The target was a DUF2591 domain-containing protein.

Target sequence: MKVAELKGALLDYWAGKTDGKKVFIHACVNGAACSVHDRTQWSESSNYSPSTDWSQGGPITEREGIEMFYITKGDVKLPYACFKGLQYSGPDPLIAAMRCYVASKFGEEVPDE

Starting minibinder sequence: SEERARLLARIREKAPEGLEIVLEARAAGKSGEEAEDLLDQFAADEMADVPDGEDLFYNVLFSDYYAKKEAEEANQ

Predicted structure:
């Protein structure tokens, strides 16, 4: 699967793998979701959504130095991110940033799982 | 596909053995991380013939583990 097409729980999963977390995808009422395993106590998993939750994704972008910006094309501003010479777009800057983050470790494609 | 369904069934048969390794290590006083290192070796051995098999193994194991815990806690 191309990193440029990752979104939702799959993008969050691969972002977690990049960050060295033990993540897993599971079914939820509204489709697939990504959670992180509690390595310390094995008690409760926690929701992992850095691509849609700025409280989770923002710290990653700050820690790593991922640049987020917009490029204006006609009447629209298109979100982009840049990291380690990689550039990705997305529906918003946080998705673009997480795509860059994933590609920095795994390249332009990840397994279809 | 049928190949993936058989792989998932194989993992579901073996995931409880992996969980037992963790539980026994924790009962013997090992940390969660130390117990998980033993699980990593079990998963690597079990999935050695499957590309990216360890990721699939863990996805099944953690999904089932936390779903069961959530259901048990809801019934208390």

Every structure and binding outcome here was a computed prediction, and nothing was measured.

## Round 1: G32P + F62L

G32P + F62L lowered predicted affinity, so the starting design remained the incumbent. In binder helix 3, the smaller L62 kept the phenylalanine's packing against target F24, H37 and W42 but lost K22. In helix 2, G32 had only grazed the target, whereas P32 rested against target T40. Contacts also shifted elsewhere, with binder E36 and Y66 losing hydrogen bonds to target H37 and D38, respectively. Neither replacement could be blamed alone.

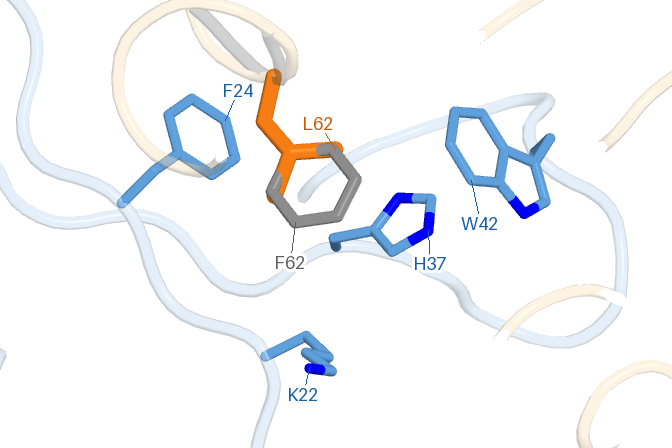
F62L is shown with the old side chain in gray, the new one in orange, and target K22, F24, H37 and W42 in blue. Throughout, dashed lines are the polar contacts of just the one model drawn; some don't hold up in repeat predictions, and the text doesn't count them.

## Round 2: N59Q + K69R

N59Q + K69R raised predicted affinity, and both helix 3 replacements were carried forward. Like the asparagine, Q59 lay against target F24 and I25 and hydrogen-bonded to the I25 backbone. R69 kept the lysine's contact with target S43 and added a hydrogen bond to its backbone, plausibly through arginine's longer reach and extra donors. Binder Y58 also gained contact with target K22.

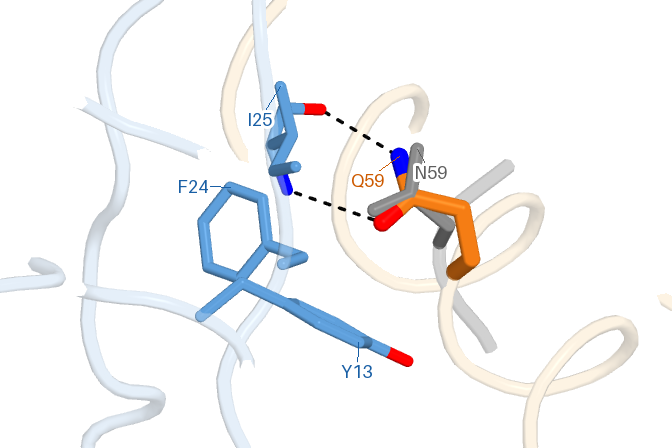
N59Q is shown with target Y13, F24 and I25.

## Round 3: Q59N + E70Q

Q59N + E70Q was inferior by the score and was discarded. N59 kept the hydrogen bond to target I25 but no longer packed against it, while binder position 70 made no steady contact in either form. Glutamine's extra methylene may have fitted this target strand better, although asparagine had managed that packing in the starting design.

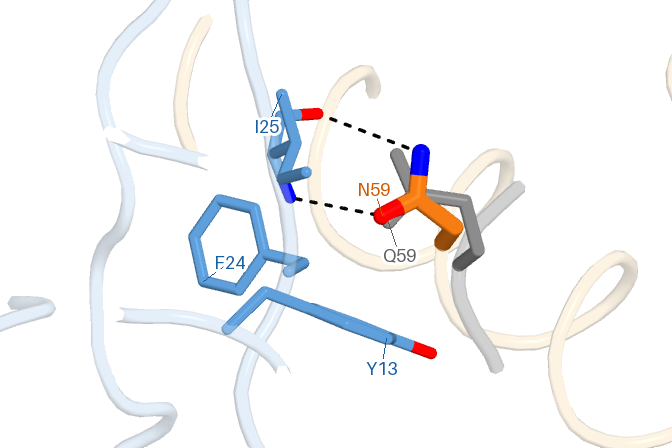
Q59N is shown with target Y13, F24 and I25.

## Round 4: E36Y + Y66H

With E36Y + Y66H, predicted affinity decreased sharply, and the incumbent stayed. E36, in binder helix 2, had formed salt bridges with target K22 and R39, which neutral tyrosine could not supply. Binder Y66 had lain against target F24, H37, E44 and S45, hydrogen-bonding to H37 and the D38 backbone, and histidine may have been too short to do the same. The variant could not be placed reliably, so its contacts were unknown.

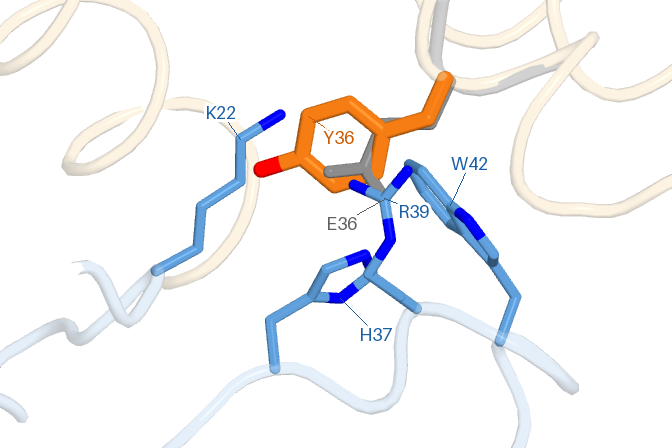
E36Y, laid onto the earlier design's pose, is shown with target K22, H37, R39 and W42.

## Round 5: E33R + R69K

E33R + R69K was predicted to impair binding greatly and was dropped. E33, in binder helix 2, had packed against target R39 and T40 and shared a main-chain hydrogen bond with R39. R33 merely brushed that arginine, perhaps because the positive charges repelled. Binder K69 still touched target S43 but lost the backbone hydrogen bond, so both replacements gave up an interaction.

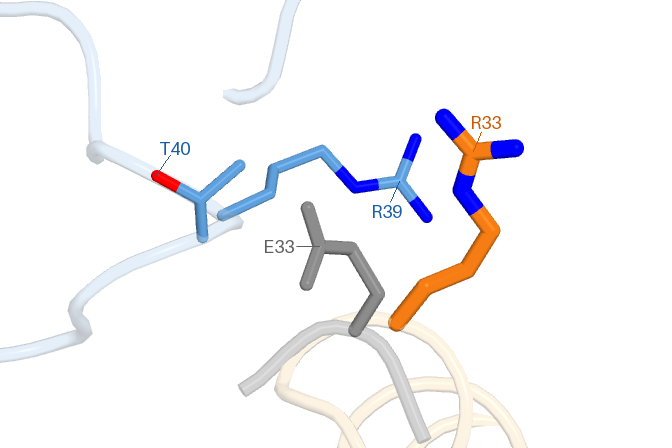
E33R is shown with target R39 and T40.

## Round 6: E36Y + Y65L

E36Y + Y65L was far inferior by the score and was not kept. Binder Y65, in helix 3, had rested on target W42 and hydrogen-bonded to its backbone. Leucine offered neither a ring nor a hydroxyl, and the binder again lost the carboxylate that paired with target K22 and R39. With no trustworthy model of the complex, either loss remained a possible cause.

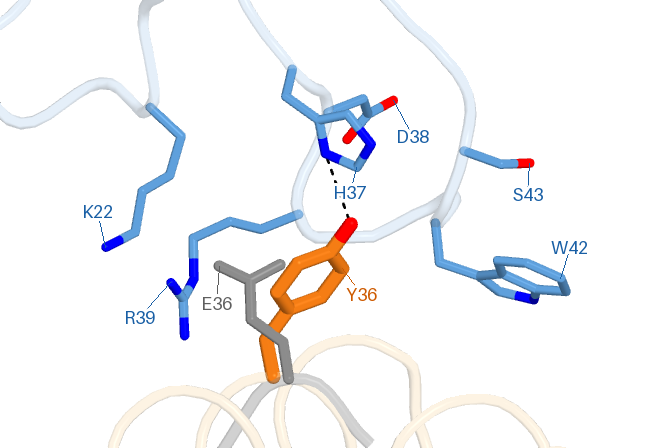
E36Y is shown with target K22, H37, D38, R39, W42 and S43.

## Round 7: R26K + G32P

Predicted affinity was much lower for R26K + G32P, leaving the incumbent in place. R26, in binder helix 1, had donated a hydrogen bond to the backbone of target Q41, and binder G32 had lightly touched target R39, T40 and W42. Proline's bulk and rigid backbone may have suited this close approach poorly, but the variant's placement was too uncertain to show it.

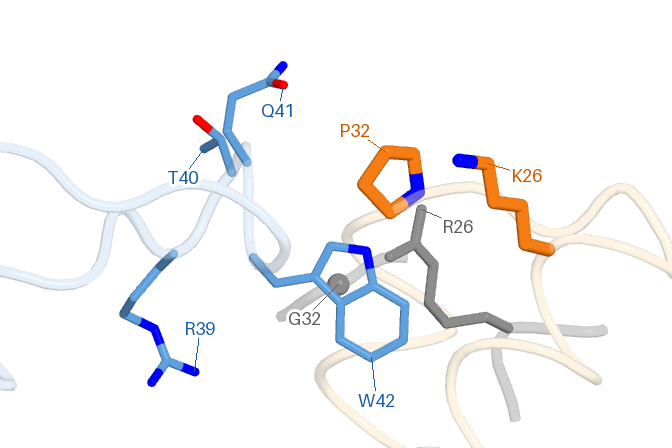
G32P and R26K are shown with target R39, T40, Q41 and W42.

## Round 8: R26K + D64N

Predicted affinity was higher for R26K + D64N, which became the incumbent. K26 preserved the hydrogen bond to the backbone of target Q41, and position 64 in binder helix 3 had no steady partner before or after. The contacts did not explain the gain. Lysine's acceptability here did, however, point suspicion at the proline in round 7.

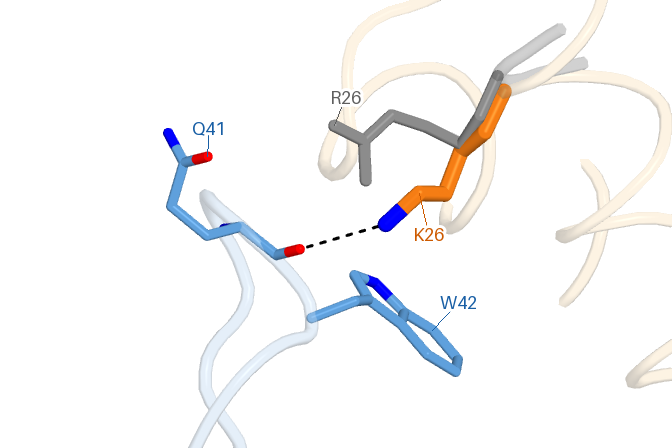
R26K is shown with target Q41 and W42.

## Round 9: E36Y + R69L

E36Y + R69L caused a large decrease in predicted affinity and was rejected. Binder E36 had been hydrogen-bonding to target H37 and W42 as well as bridging to K22 and R39, a polar setting probably ill suited to a bulky ring. Leucine at binder position 69 had no side-chain donor for the backbone of target S43. No dependable binding arrangement emerged.

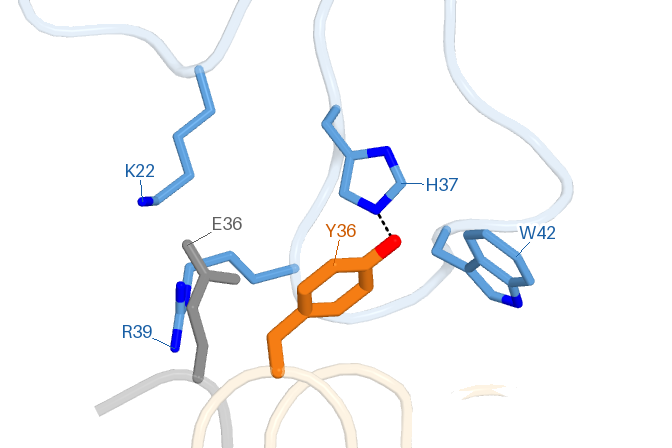
E36Y is shown with target K22, H37, R39 and W42.

## Round 10: G32P + E33D

G32P + E33D was predicted to impair binding severely, so the incumbent stood. These neighbors in binder helix 2 faced the target loop at R39 and T40. Aspartate kept the charge of E33 but shortened its reach, while proline could have disturbed the adjacent main-chain hydrogen bond to target R39. Both ideas were inferences, since the new contacts could not be resolved.

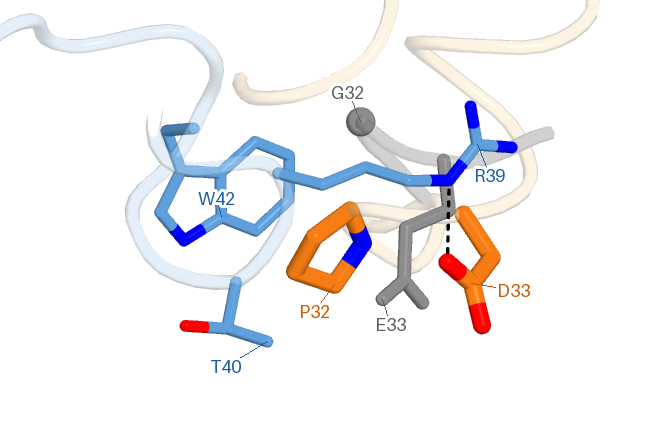
G32P and E33D are shown with target R39, T40 and W42.

## Round 11: G32P + L56R

By the score, G32P + L56R was far inferior, and it was set aside. L56, in binder helix 3, had no steady target contact to lose, and the variant gave no reliable complex. Every pairing with G32P had fared worse, suggesting that proline fitted poorly beside target R39, T40 and W42, though an effect of R56 on the binder's fold was also possible.

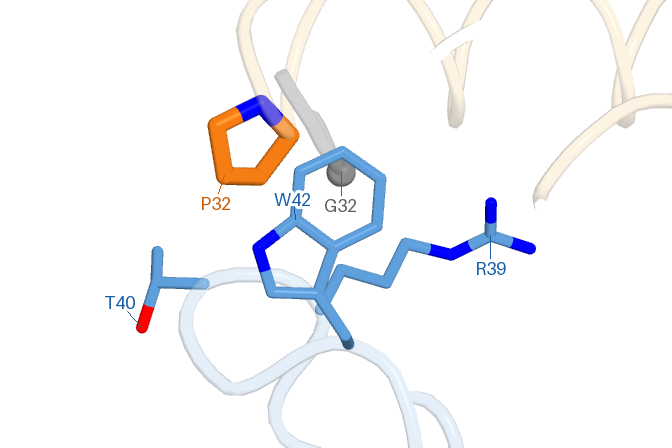
G32P is shown with target R39, T40 and W42.

## Round 12: E36Y + F62L

For E36Y + F62L, predicted affinity decreased steeply, and neither replacement was kept. The pair removed both the carboxylate that bridged to target K22 and R39 and the ring that lay against target K22, F24, H37 and W42. The new geometry was uncertain, but E36Y had now done badly with four different partners, making it the likelier cause.

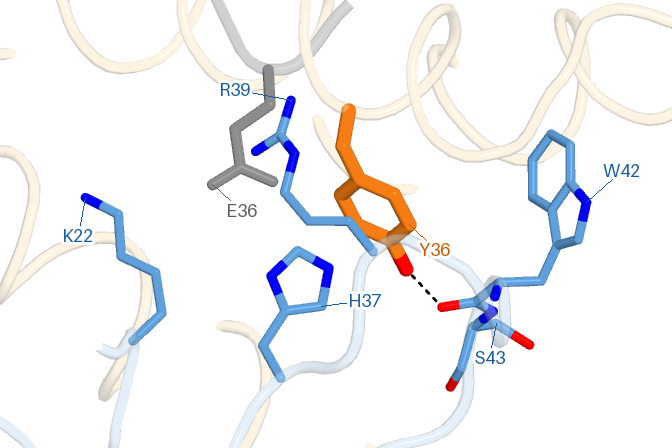
E36Y is shown with target K22, H37, R39, W42 and S43.

## Round 13: D52Y + L61Y

D52Y + L61Y had much lower predicted affinity than the incumbent and was discarded. D52, in a binder loop, had only skimmed target P111, whereas L61 in helix 3 had packed against target W42. A larger, more polar tyrosine might have crowded that tryptophan. No credible placement was found, and the two effects could not be separated.

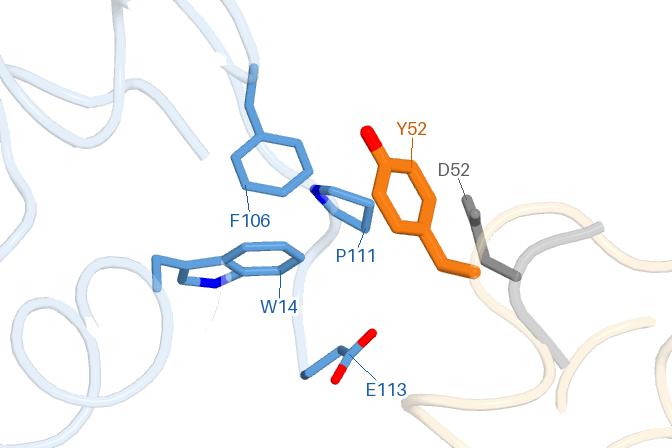
D52Y is shown with target W14, F106, P111 and E113.

## Round 14: D52N + F62L

D52N + F62L was predicted to improve binding and became the incumbent. N52 shed a negative charge while keeping only a glancing contact with target P111. L62 held on to target F24, H37 and W42 but released K22, which gained a hydrogen bond from binder Y58. The smaller side chain may have made room for that bond, although neither replacement was tested alone. Leucine's success here suggested that its partners had been the problem in rounds 1 and 12.

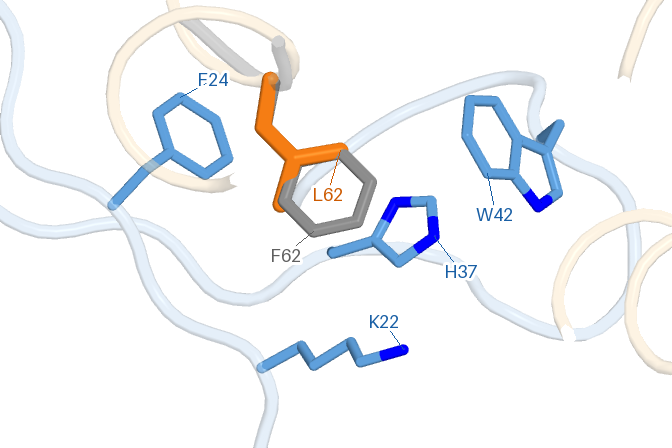
F62L is shown with target K22, F24, H37 and W42.

## Round 15: D55A + Q59M

D55A + Q59M proved far inferior by the score and was dropped. In binder helix 3, D55 had formed a salt bridge with target K17, and Q59 had hydrogen-bonded to the backbone of target I25. Alanine and methionine could supply neither side-chain interaction, a plausible explanation, though the model was too uncertain to show what took their place.

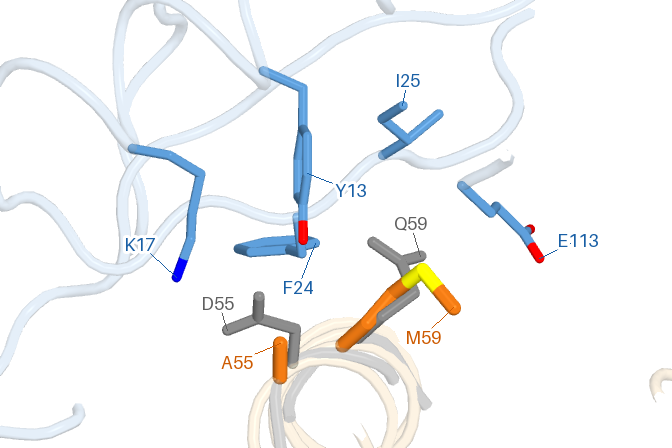
Q59M and D55A, laid onto the earlier design's pose, are shown with target Y13, K17, F24, I25 and E113.

## Round 16: L62F + Y65E

L62F + Y65E greatly decreased predicted affinity, and the incumbent was retained. The variant's contacts could not be assigned, but phenylalanine at binder position 62 had served in earlier incumbents, so Y65E was the stronger suspect. It exchanged the ring against target W42 for a carboxylate, which was costly to bury and could not donate a hydrogen bond.

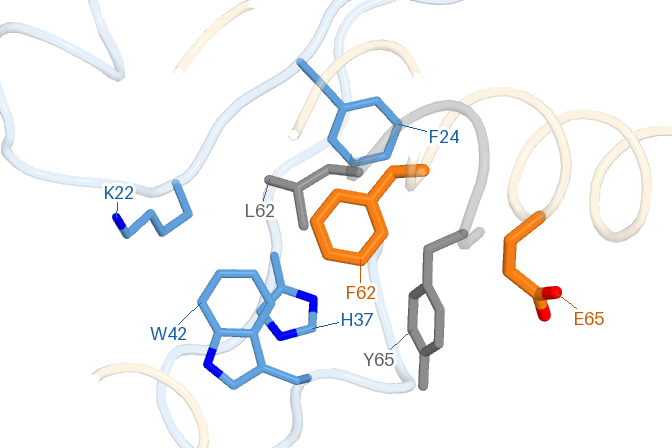
L62F and Y65E are shown with target K22, F24, H37 and W42.

## Round 17: L56E + R69T

L56E + R69T was predicted to impair binding markedly and was rejected. Binder L56 had lightly touched target E113, so glutamate there may have brought like charges together. Threonine at binder position 69 was probably too short to reproduce arginine's hydrogen bond to the backbone of target S43. There was no reliable structure against which to check either idea.

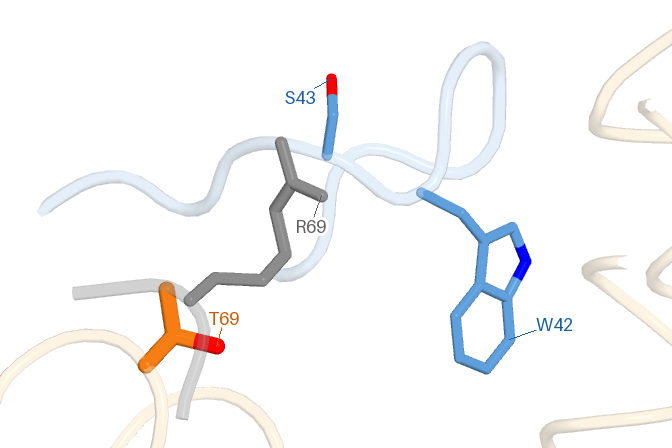
R69T is shown with target W42 and S43.

## Round 18: R4A + S63D

With R4A + S63D, predicted affinity was far lower, and the incumbent stayed. R4, in binder helix 1, had grazed target D112 and E113, and S63 in helix 3 had grazed target F24 and I25. Such slight contacts did not explain so large an effect, and the variant's position was unresolved. Alanine may have removed a charge attraction, or aspartate may have been unwelcome beside nonpolar residues.

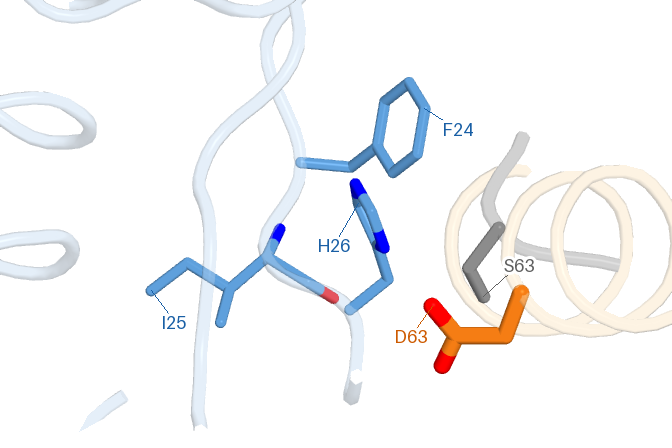
S63D is shown with target F24, I25 and H26.

## The resulting design and what the target favored

The best design came from round 14 and was far superior to the start by the score. It carried R26K + D52N + N59Q + F62L + D64N + K69R, and its interface was predicted with confidence.

Final sequence: SEERARLLARIREKAPEGLEIVLEAKAAGKSGEEAEDLLDQFAADEMADVPNGEDLFYQVLLSNYYAKREAEEANQ

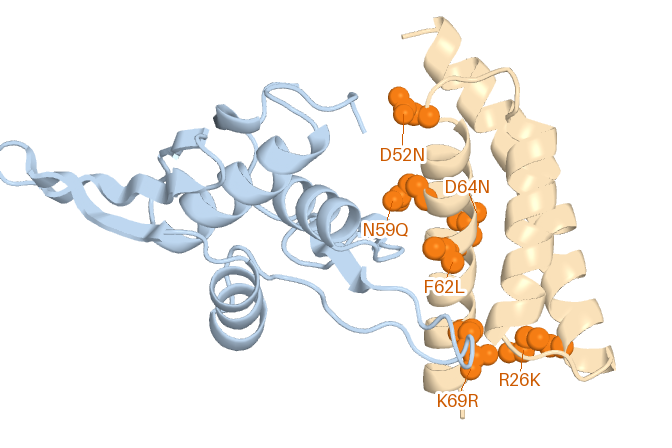
The final complex is shown with the target in pale blue, the binder in pale orange, and side chains that differ from the start as orange spheres.

The predictions favored nonpolar packing around target W42, supplied by binder V22, L39, L61, L62 and Y65. Binder position 62 accepted leucine or phenylalanine, while the tyrosines at 65 and 66 combined packing with hydrogen bonds. Acidic side chains met the target's positive charges: binder E36 paired with target K22 and R39, binder D40 with target K22, and binder D55 with target K17. Long polar side chains at binder K26, Q59 and R69 reached the backbone of target Q41, I25 and S43, respectively, and binder G32 and E33 made main-chain hydrogen bonds to target T40 and R39.

The predictions most consistently disfavored tyrosine at binder position 36 and proline at 32. Because all replacements came in pairs, the other warnings were more tentative: avoid arginine at 33, losing the acid at 55, a bulkier residue at 61, acids at 56, 63 or 65, removing the tyrosines at 65 and 66, and shortening the arginine at 69.